# Designing a minibinder for a BspA family surface protein

The target was a BspA family leucine-rich repeat surface protein from the Mycoplasma mycoides group.

Target sequence: MAIILKQAIYNADKTECLEIGYFLNSKSEIQIQHMPITIKKVPSALPKEITSLKEAFQANLNKFIDGIQYWDTSNVTDMSFMFNGAQNFNQDISSWKTSKVKNMSFMFSGCRCFNQNISKWDFSRVINISYMFEATNSFKKTYLNLILISYLLEKIERKTL

Starting binder sequence: SNLTEMQRIILAHIREFVEKRVDKDRAKGMSKAQLEAKYAKFKAGVHQLVPVQLNLSDERSAEIVGKIFDEVIQ

Here is the predicted structure of the unmutated complex.
């Protein structure tokens, strides 16, 4: 059962999130409320309570969501489906801290325009990348290969070291 | 010996991954022999990874991986 801890506030035309909402999900994680698909601006401060960004911008219509580049993601453990179906999305989020993230499944699934170098992200705790780049038509193969190598090396490390 | 640019980038990444870990263990006082023992199974896993991911022959891959670990552990 989901328990709303803070209700999101949007401007009238649903293009700007004025206050980020979040709820206690069925796994007892504090999860960001999914935003309207028209959102193109958010507060630069991510509430520190939030550990799950699951589905935050699913199906978003915009190339950029101004403000997310400043988010402190260091407490986040779940980024699954975060941009699932966000066909136009192509923002530089390489600065995000991913050292605690366990789940990136479907994170960029359907992001036809996404082509940002996130190969330097920390994958050491990631256990699920299923379909992370499904249907990402513009994503550079070099980036994909580096991410996959990092993920596979981390798995080998966990099994042998 | 004619590696593509993509293959070179990926191999440099693998080398850097190994260096970070070996350097940390060496700083804790591990000898060459202790490092070789600790990393033996990891090296075997990397040997299996490289030919598939870089589309290289098993023989070429073994040469490259062997050189990486030899140089990093020395």
């Amino acid at each position: 059962m989901a328990i709303i801890l803070k209700q999101a506030i949007y401007n009238a035309d649903k293009t700007e999130c004025l206050e980020i909402g979040y709820f206690l999900n069925s796994k007892s994680e504090i999860q960001i409320q999914h935003m309207p698909i028209t959102i193109k601006k958010v507060p630069s401060a991510l509430p520190k309570e939030i550990t799950s960004l699951k589905e935050a911008f699913q199906a978003n219509l915009n190339k950029f969501i101004d403000g997310i580049q400043y988010w402190d993601t260091s407490n986040v453990t779940d980024m699954s489906f975060m941009f699932n179906g966000a066909q136009n999305f192509n923002q530089d989020i390489s600065s995000w801290k991913t050292s605690k993230v366990k789940n990136m499944s479907f994170m960029f699934s359907g992001c036809r325009c996404f082509n940002q170098n996130i190969s330097k992200w920390d994958f050491s705790r990631v256990i699920n990348i299923s379909y992370m780049f499904e249907a990402t038509n513009s994503f550079k193969k070099t980036y994909l290969n580096l991410i996959l190598i990092s993920y596979l090396l981390e798995k080998i490390e966990r099994k042998t070291l | 010996s004619n590696l593509t640019e993509m293959q070179r980038i990926i191999l440099a990444h693998i080398r850097e991954f190994v260096e970070k870990r070996v350097d940390k263990d060496r700083a804790k006082g591990m000898s060459k022999a202790q490092l070789e023992a600790k990393y033996a199974k990891f090296k075997a896993g990397v040997h299996q990874l490289v030919p598939v991911q870089l589309n290289l022959s098993d023989e070429r891959s073994a040469e490259i991986v062997g050189k990486i670990f030899d140089e990093v552990i020395q």

Every structure and outcome here came from computational prediction, not from laboratory measurement.

## Around binder F17 and F42

Computationally, the binder carrying F17->I and G45->I bound far less favorably than the starting design. On binder helix 1, F17 had rested against target L153 and E154, while G45 on helix 2 had grazed target I156. The variant could not be placed reliably on the target. Losing the broad ring or crowding the space beside the glycine could each have been responsible.

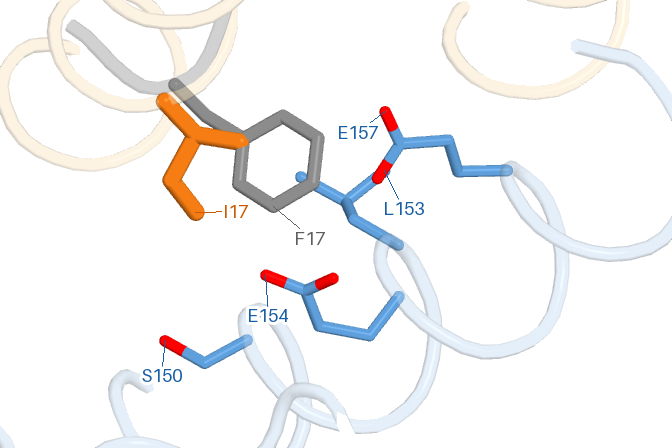
Binder F17->I beside target S150, L153, E154 and E157, with the old side chain gray, the new one orange and target residues blue. Only one of the repeated predictions is pictured each time, with dashes for its possible hydrogen bonds; only those that persist from model to model count as bonds in the text.

Modeled next were M6->Y, F42->V and Q53->T, which appeared to impair binding severely. Binder F42 had lain against target I156, E157 and L161, but valine only brushed I156 and E157. T53 kept target I149 and lost L152, while Y6 left target K141 to touch T142 and hydrogen bond with N145. The shorter side chains on helix 2 probably left hydrophobic surface uncovered.

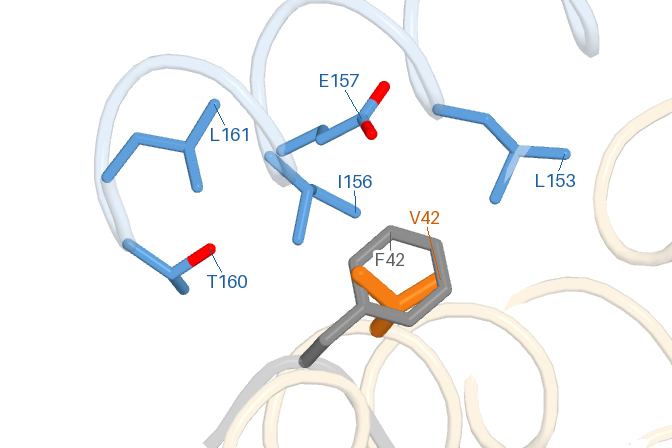
Binder F42->V near target I156, E157 and L161.

Checked in silico, I9->L with F42->R looked like a downgrade. Binder R42 formed a salt bridge with target E157 and a hydrogen bond with T160, but gave up I156 and L161, and binder R21 lost its own bridge to E157. L9 only skimmed target T142 and L146, where isoleucine had sat closely. The new polar contacts apparently did not repay these losses.

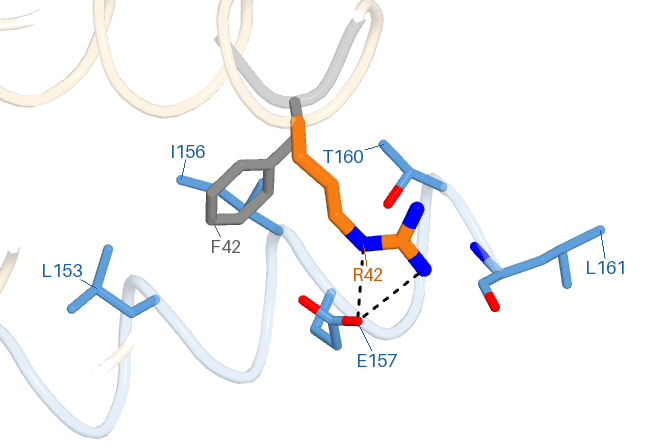
Binder F42->R near target I156, E157, T160 and L161.

The variant with I10->N and F42->N showed much poorer predicted binding. Binder I10 had contacted target N145 and I149, and F42 had covered target I156 and L161. No dependable complex emerged, plausibly because small polar amides were poor substitutes for hydrophobic side chains on both helices at once.

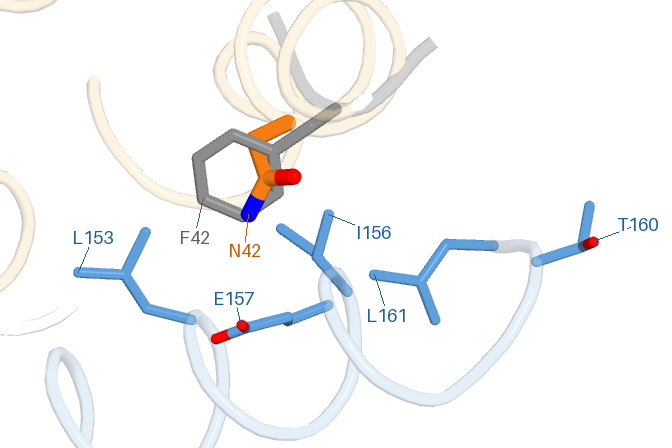
Binder F42->N alongside target I156, E157 and L161.

## Binder positions 6 and 13, and the edge near target L161

In the variant with H13->A, K41->T and V46->W, the binder's predicted hold on the target was far weaker. H13 had leaned on target L146 and hydrogen bonded with S150, K41 had touched target T160, and V46 had just reached target L153 and I156. The new arrangement was too uncertain to interpret, though alanine could not supply that hydrogen bond and tryptophan may have been too bulky.

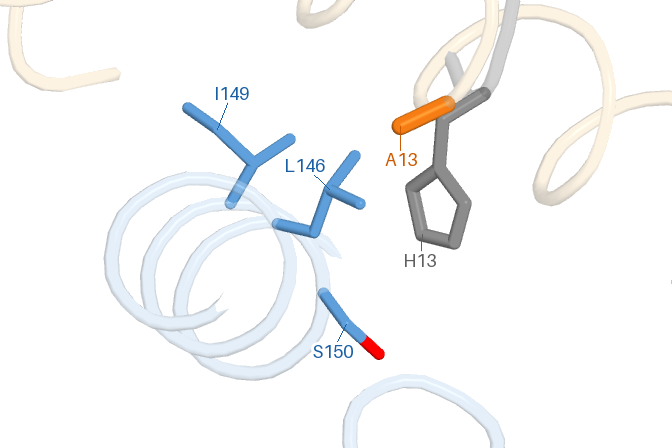
Binder H13->A near target L146, I149 and S150.

With M6->N, F17->I and Y39->M, computed binding deteriorated sharply versus the starting design, still the best design so far. Binder N6 hydrogen bonded with target T142, but I17 retained only target L153, and M39 lost the tyrosine's contact with target L161. Both variants containing I17 had now fared badly, suggesting that the ring mattered, although neither isolated it.

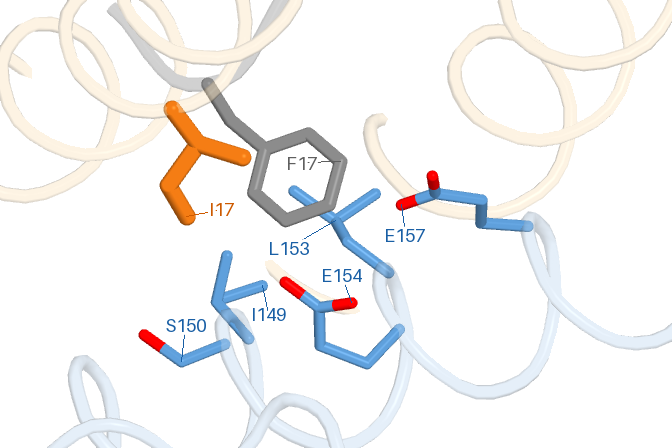
Binder F17->I near target I149, L153 and E154.

Computationally, the binder carrying M6->E, D25->G and E36->K bound favorably compared with the starting design. Binder M6 had touched target K141, whereas E6 hydrogen bonded with target N145, whose amide was a natural donor for a carboxylate. Binder positions 25 and 36 made no lasting target contact before or after, but indirect effects on shape or charge could not be excluded. All three replacements were carried forward in the best design so far.

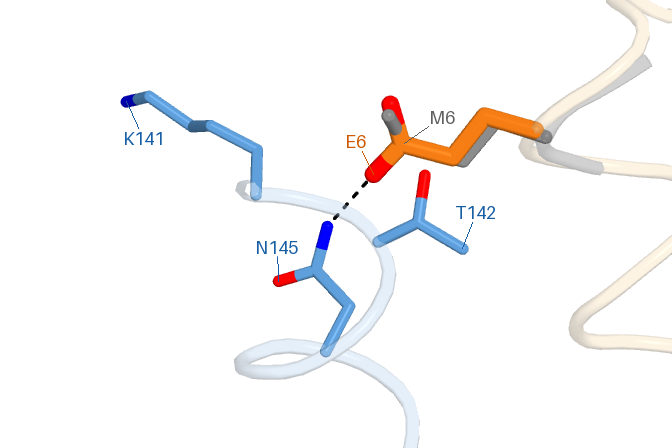
Binder M6->E near target K141, T142 and N145.

Modeled on this new background were E6->A and F42->W, which appeared to impair binding. Alanine lost the hydrogen bond to target N145. Tryptophan kept the contacts with target I156 and E157 and added a hydrogen bond to the backbone of target L153. The cost could have come from removing the glutamate, accommodating the larger ring, or both.

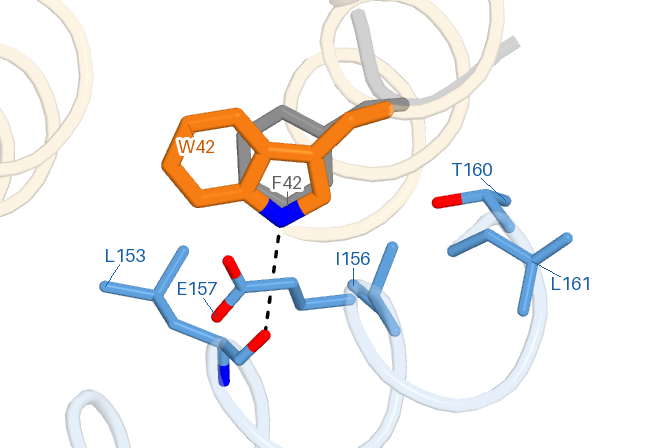
Binder F42->W near target L153, I156 and E157.

Checked in silico, the combination of E6->M, H13->F and Y39->F looked like a step down. Binder F13 spread across target L146, I149, S150 and L153 but lost the hydrogen bond to S150. M6 exchanged the bond to target N145 for contact with K141, and F39 no longer held target L161. Wider hydrophobic coverage seemingly could not offset what was removed.

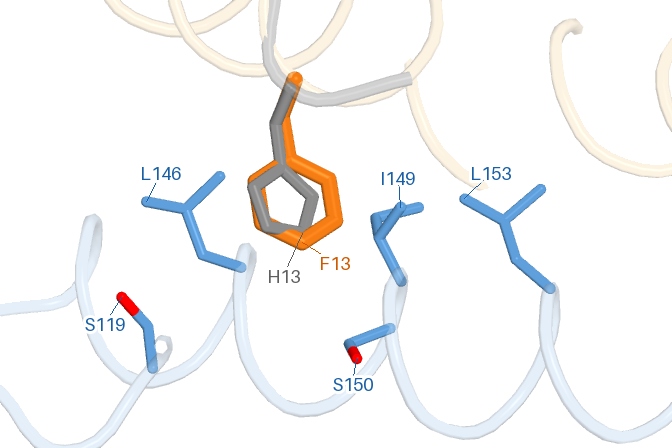
Binder H13->F near target L146, I149, S150 and L153.

## Along the target helix from I149 to L161

The variant with I10->T, I14->K and Y39->H showed much poorer predicted binding than the best design so far. Both binder isoleucines had pressed against target I149, and Y39 against target L161. The prediction gave no trustworthy placement. Surrounding the nonpolar I149 with a hydroxyl and a charged amine was a plausible cause, since such groups are costly to remove from water.

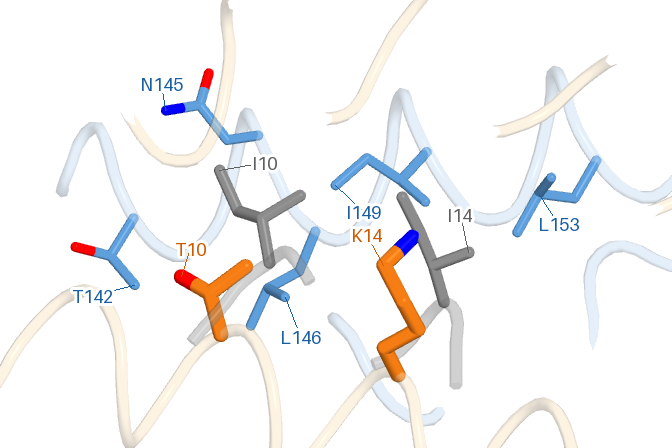
Binder I10->T and I14->K near target N145, L146, I149 and L153.

In the variant with I10->S, I14->W and Q53->I, the modeled hold on the target was far weaker. Each original residue had contacted target I149, and Q53 had also reached target L152. Again the binder's position was unresolved. Shrinking one side chain while enlarging its neighbor may have spoiled the fit around I149.

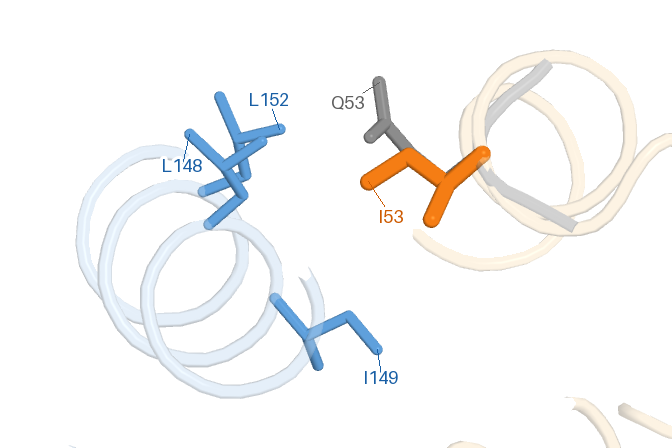
Binder Q53->I near target L148, I149 and L152.

With R21->Y and K38->E, predicted binding deteriorated greatly. Binder R21 had formed salt bridges with target E154 and E157. Y21 instead lay along target E157, T160 and L161 and hydrogen bonded with T160, while E38 met L161 more fully than lysine had. Binder K24 gained a bridge to target E157, but I14, F42 and Q53 lost target I149, E157 and L152, respectively. Gains at this end may have come at the center's expense.

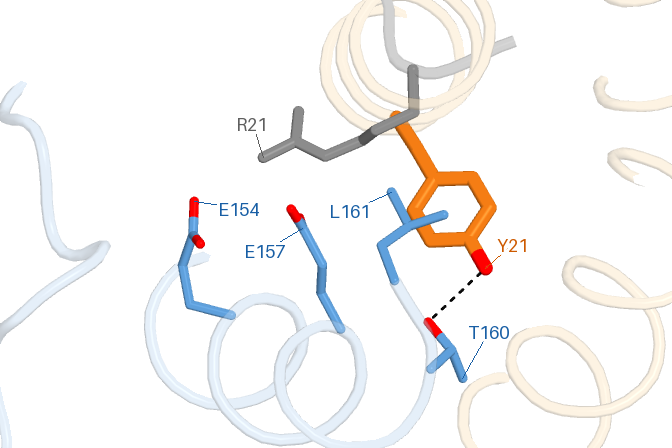
Binder R21->Y near target E154, E157, T160 and L161.

Computationally, the binder carrying I10->T and F42->T bound far less favorably than the best design so far. T10 touched target L146 in place of I149, and T42 hydrogen bonded with target E157 but lost I156. Binder E6 also switched its hydrogen bond from target N145 to T142. As with arginine at position 42, a polar link seemed a poor exchange for hydrophobic coverage.

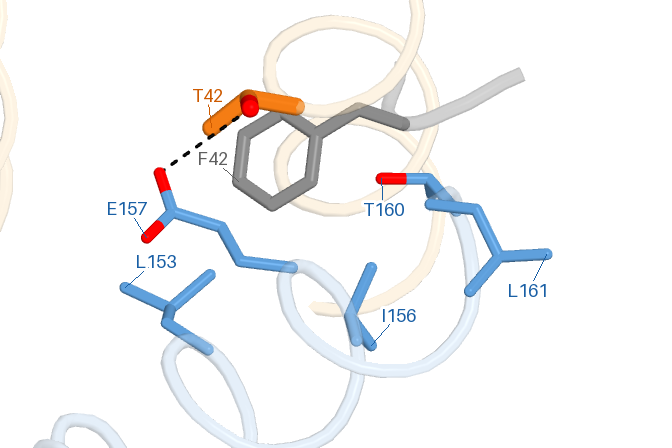
Binder F42->T near target L153, I156 and E157.

Modeled next were I14->F and Y39->A, which appeared to impair binding severely. Binder F14 met target L153 instead of I149, and A39 did not hold target L161. Elsewhere, binder F42 gained target L153 while Q53 lost target L152. Being hydrophobic may not have been enough at position 14, although removing the tyrosine could equally have explained the result.

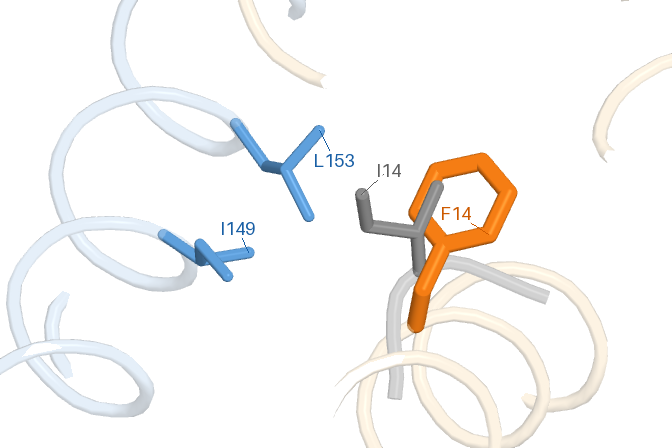
Binder I14->F near target I149 and L153.

Checked in silico, I10->L with R21->T looked like an upgrade. Binder L10 kept target I149 and also reached N145 and L146, perhaps because leucine branches farther from the backbone. T21 gave up the arginine's salt bridges but hydrogen bonded with target E157, which binder K24 now bridged. Binder E6 added a hydrogen bond to target T142. Neither replacement was tested alone, and both were carried forward in the best design so far.

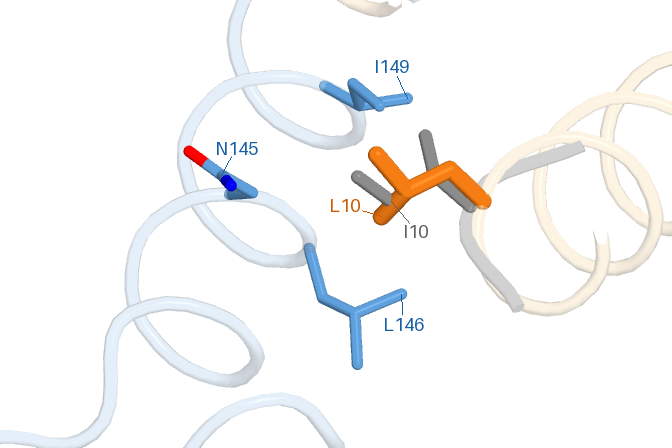
Binder I10->L near target N145, L146 and I149.

The variant with K38->R and F42->W showed much poorer predicted binding than that design. Binder R38 kept target L161 and gained a salt bridge with E157. W42 contacted target L153 and I156 but lost E157 and L161, and the hydrogen bonds from binder T21 to target E157 and binder E6 to target T142 disappeared. The larger ring may have shifted the interface, or R38 may have competed for E157.

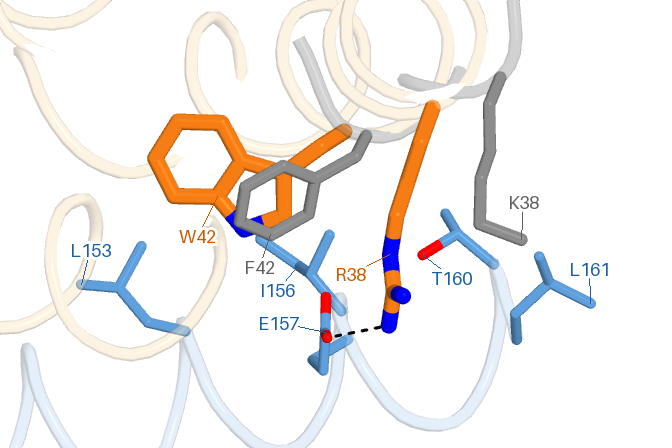
Binder F42->W and K38->R near target L153, I156, E157 and L161.

## The whole interface

The overall best design carried M6->E, I10->L, R21->T, D25->G and E36->K. Its predicted binding was far better than that of the starting design, and its interface was modeled with confidence.

Final binder sequence: SNLTEEQRILLAHIREFVEKTVDKGRAKGMSKAQLKAKYAKFKAGVHQLVPVQLNLSDERSAEIVGKIFDEVIQ

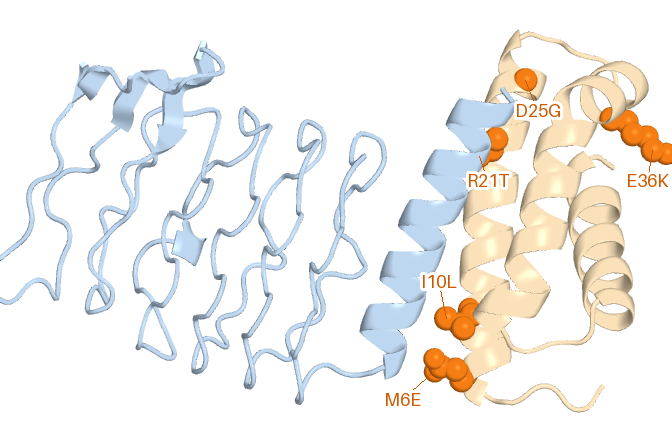
The final complex, with the target pale blue, the binder pale orange and side chains that differ from the start as orange spheres.

The predictions favored a binder that covered the target's hydrophobic stripe of L146, I149, L152, L153, I156 and L161 with well-fitted side chains. That meant aliphatic residues at binder positions 9, 10, 14 and 49 and phenylalanines at 17 and 42. Binder Q53 lay against target I149 and L152, while K38, Y39 and K41 covered the end at target T160 and L161.

Along the polar border, the favored design paired binder E6 with target T142 and N145, H13 with target S150, and T21 and K24 with target E157. The salt bridges of binder R21 were not indispensable.

Because replacements always came in groups, the cautions remained inferences. The predictions favored keeping F42 over smaller, polar or larger residues, retaining F17, H13 and Y39, and avoiding polar side chains at position 10 and charged or bulky ones at 14. Added hydrogen bonds and salt bridges accompanied better predicted binding only when the hydrophobic center stayed covered.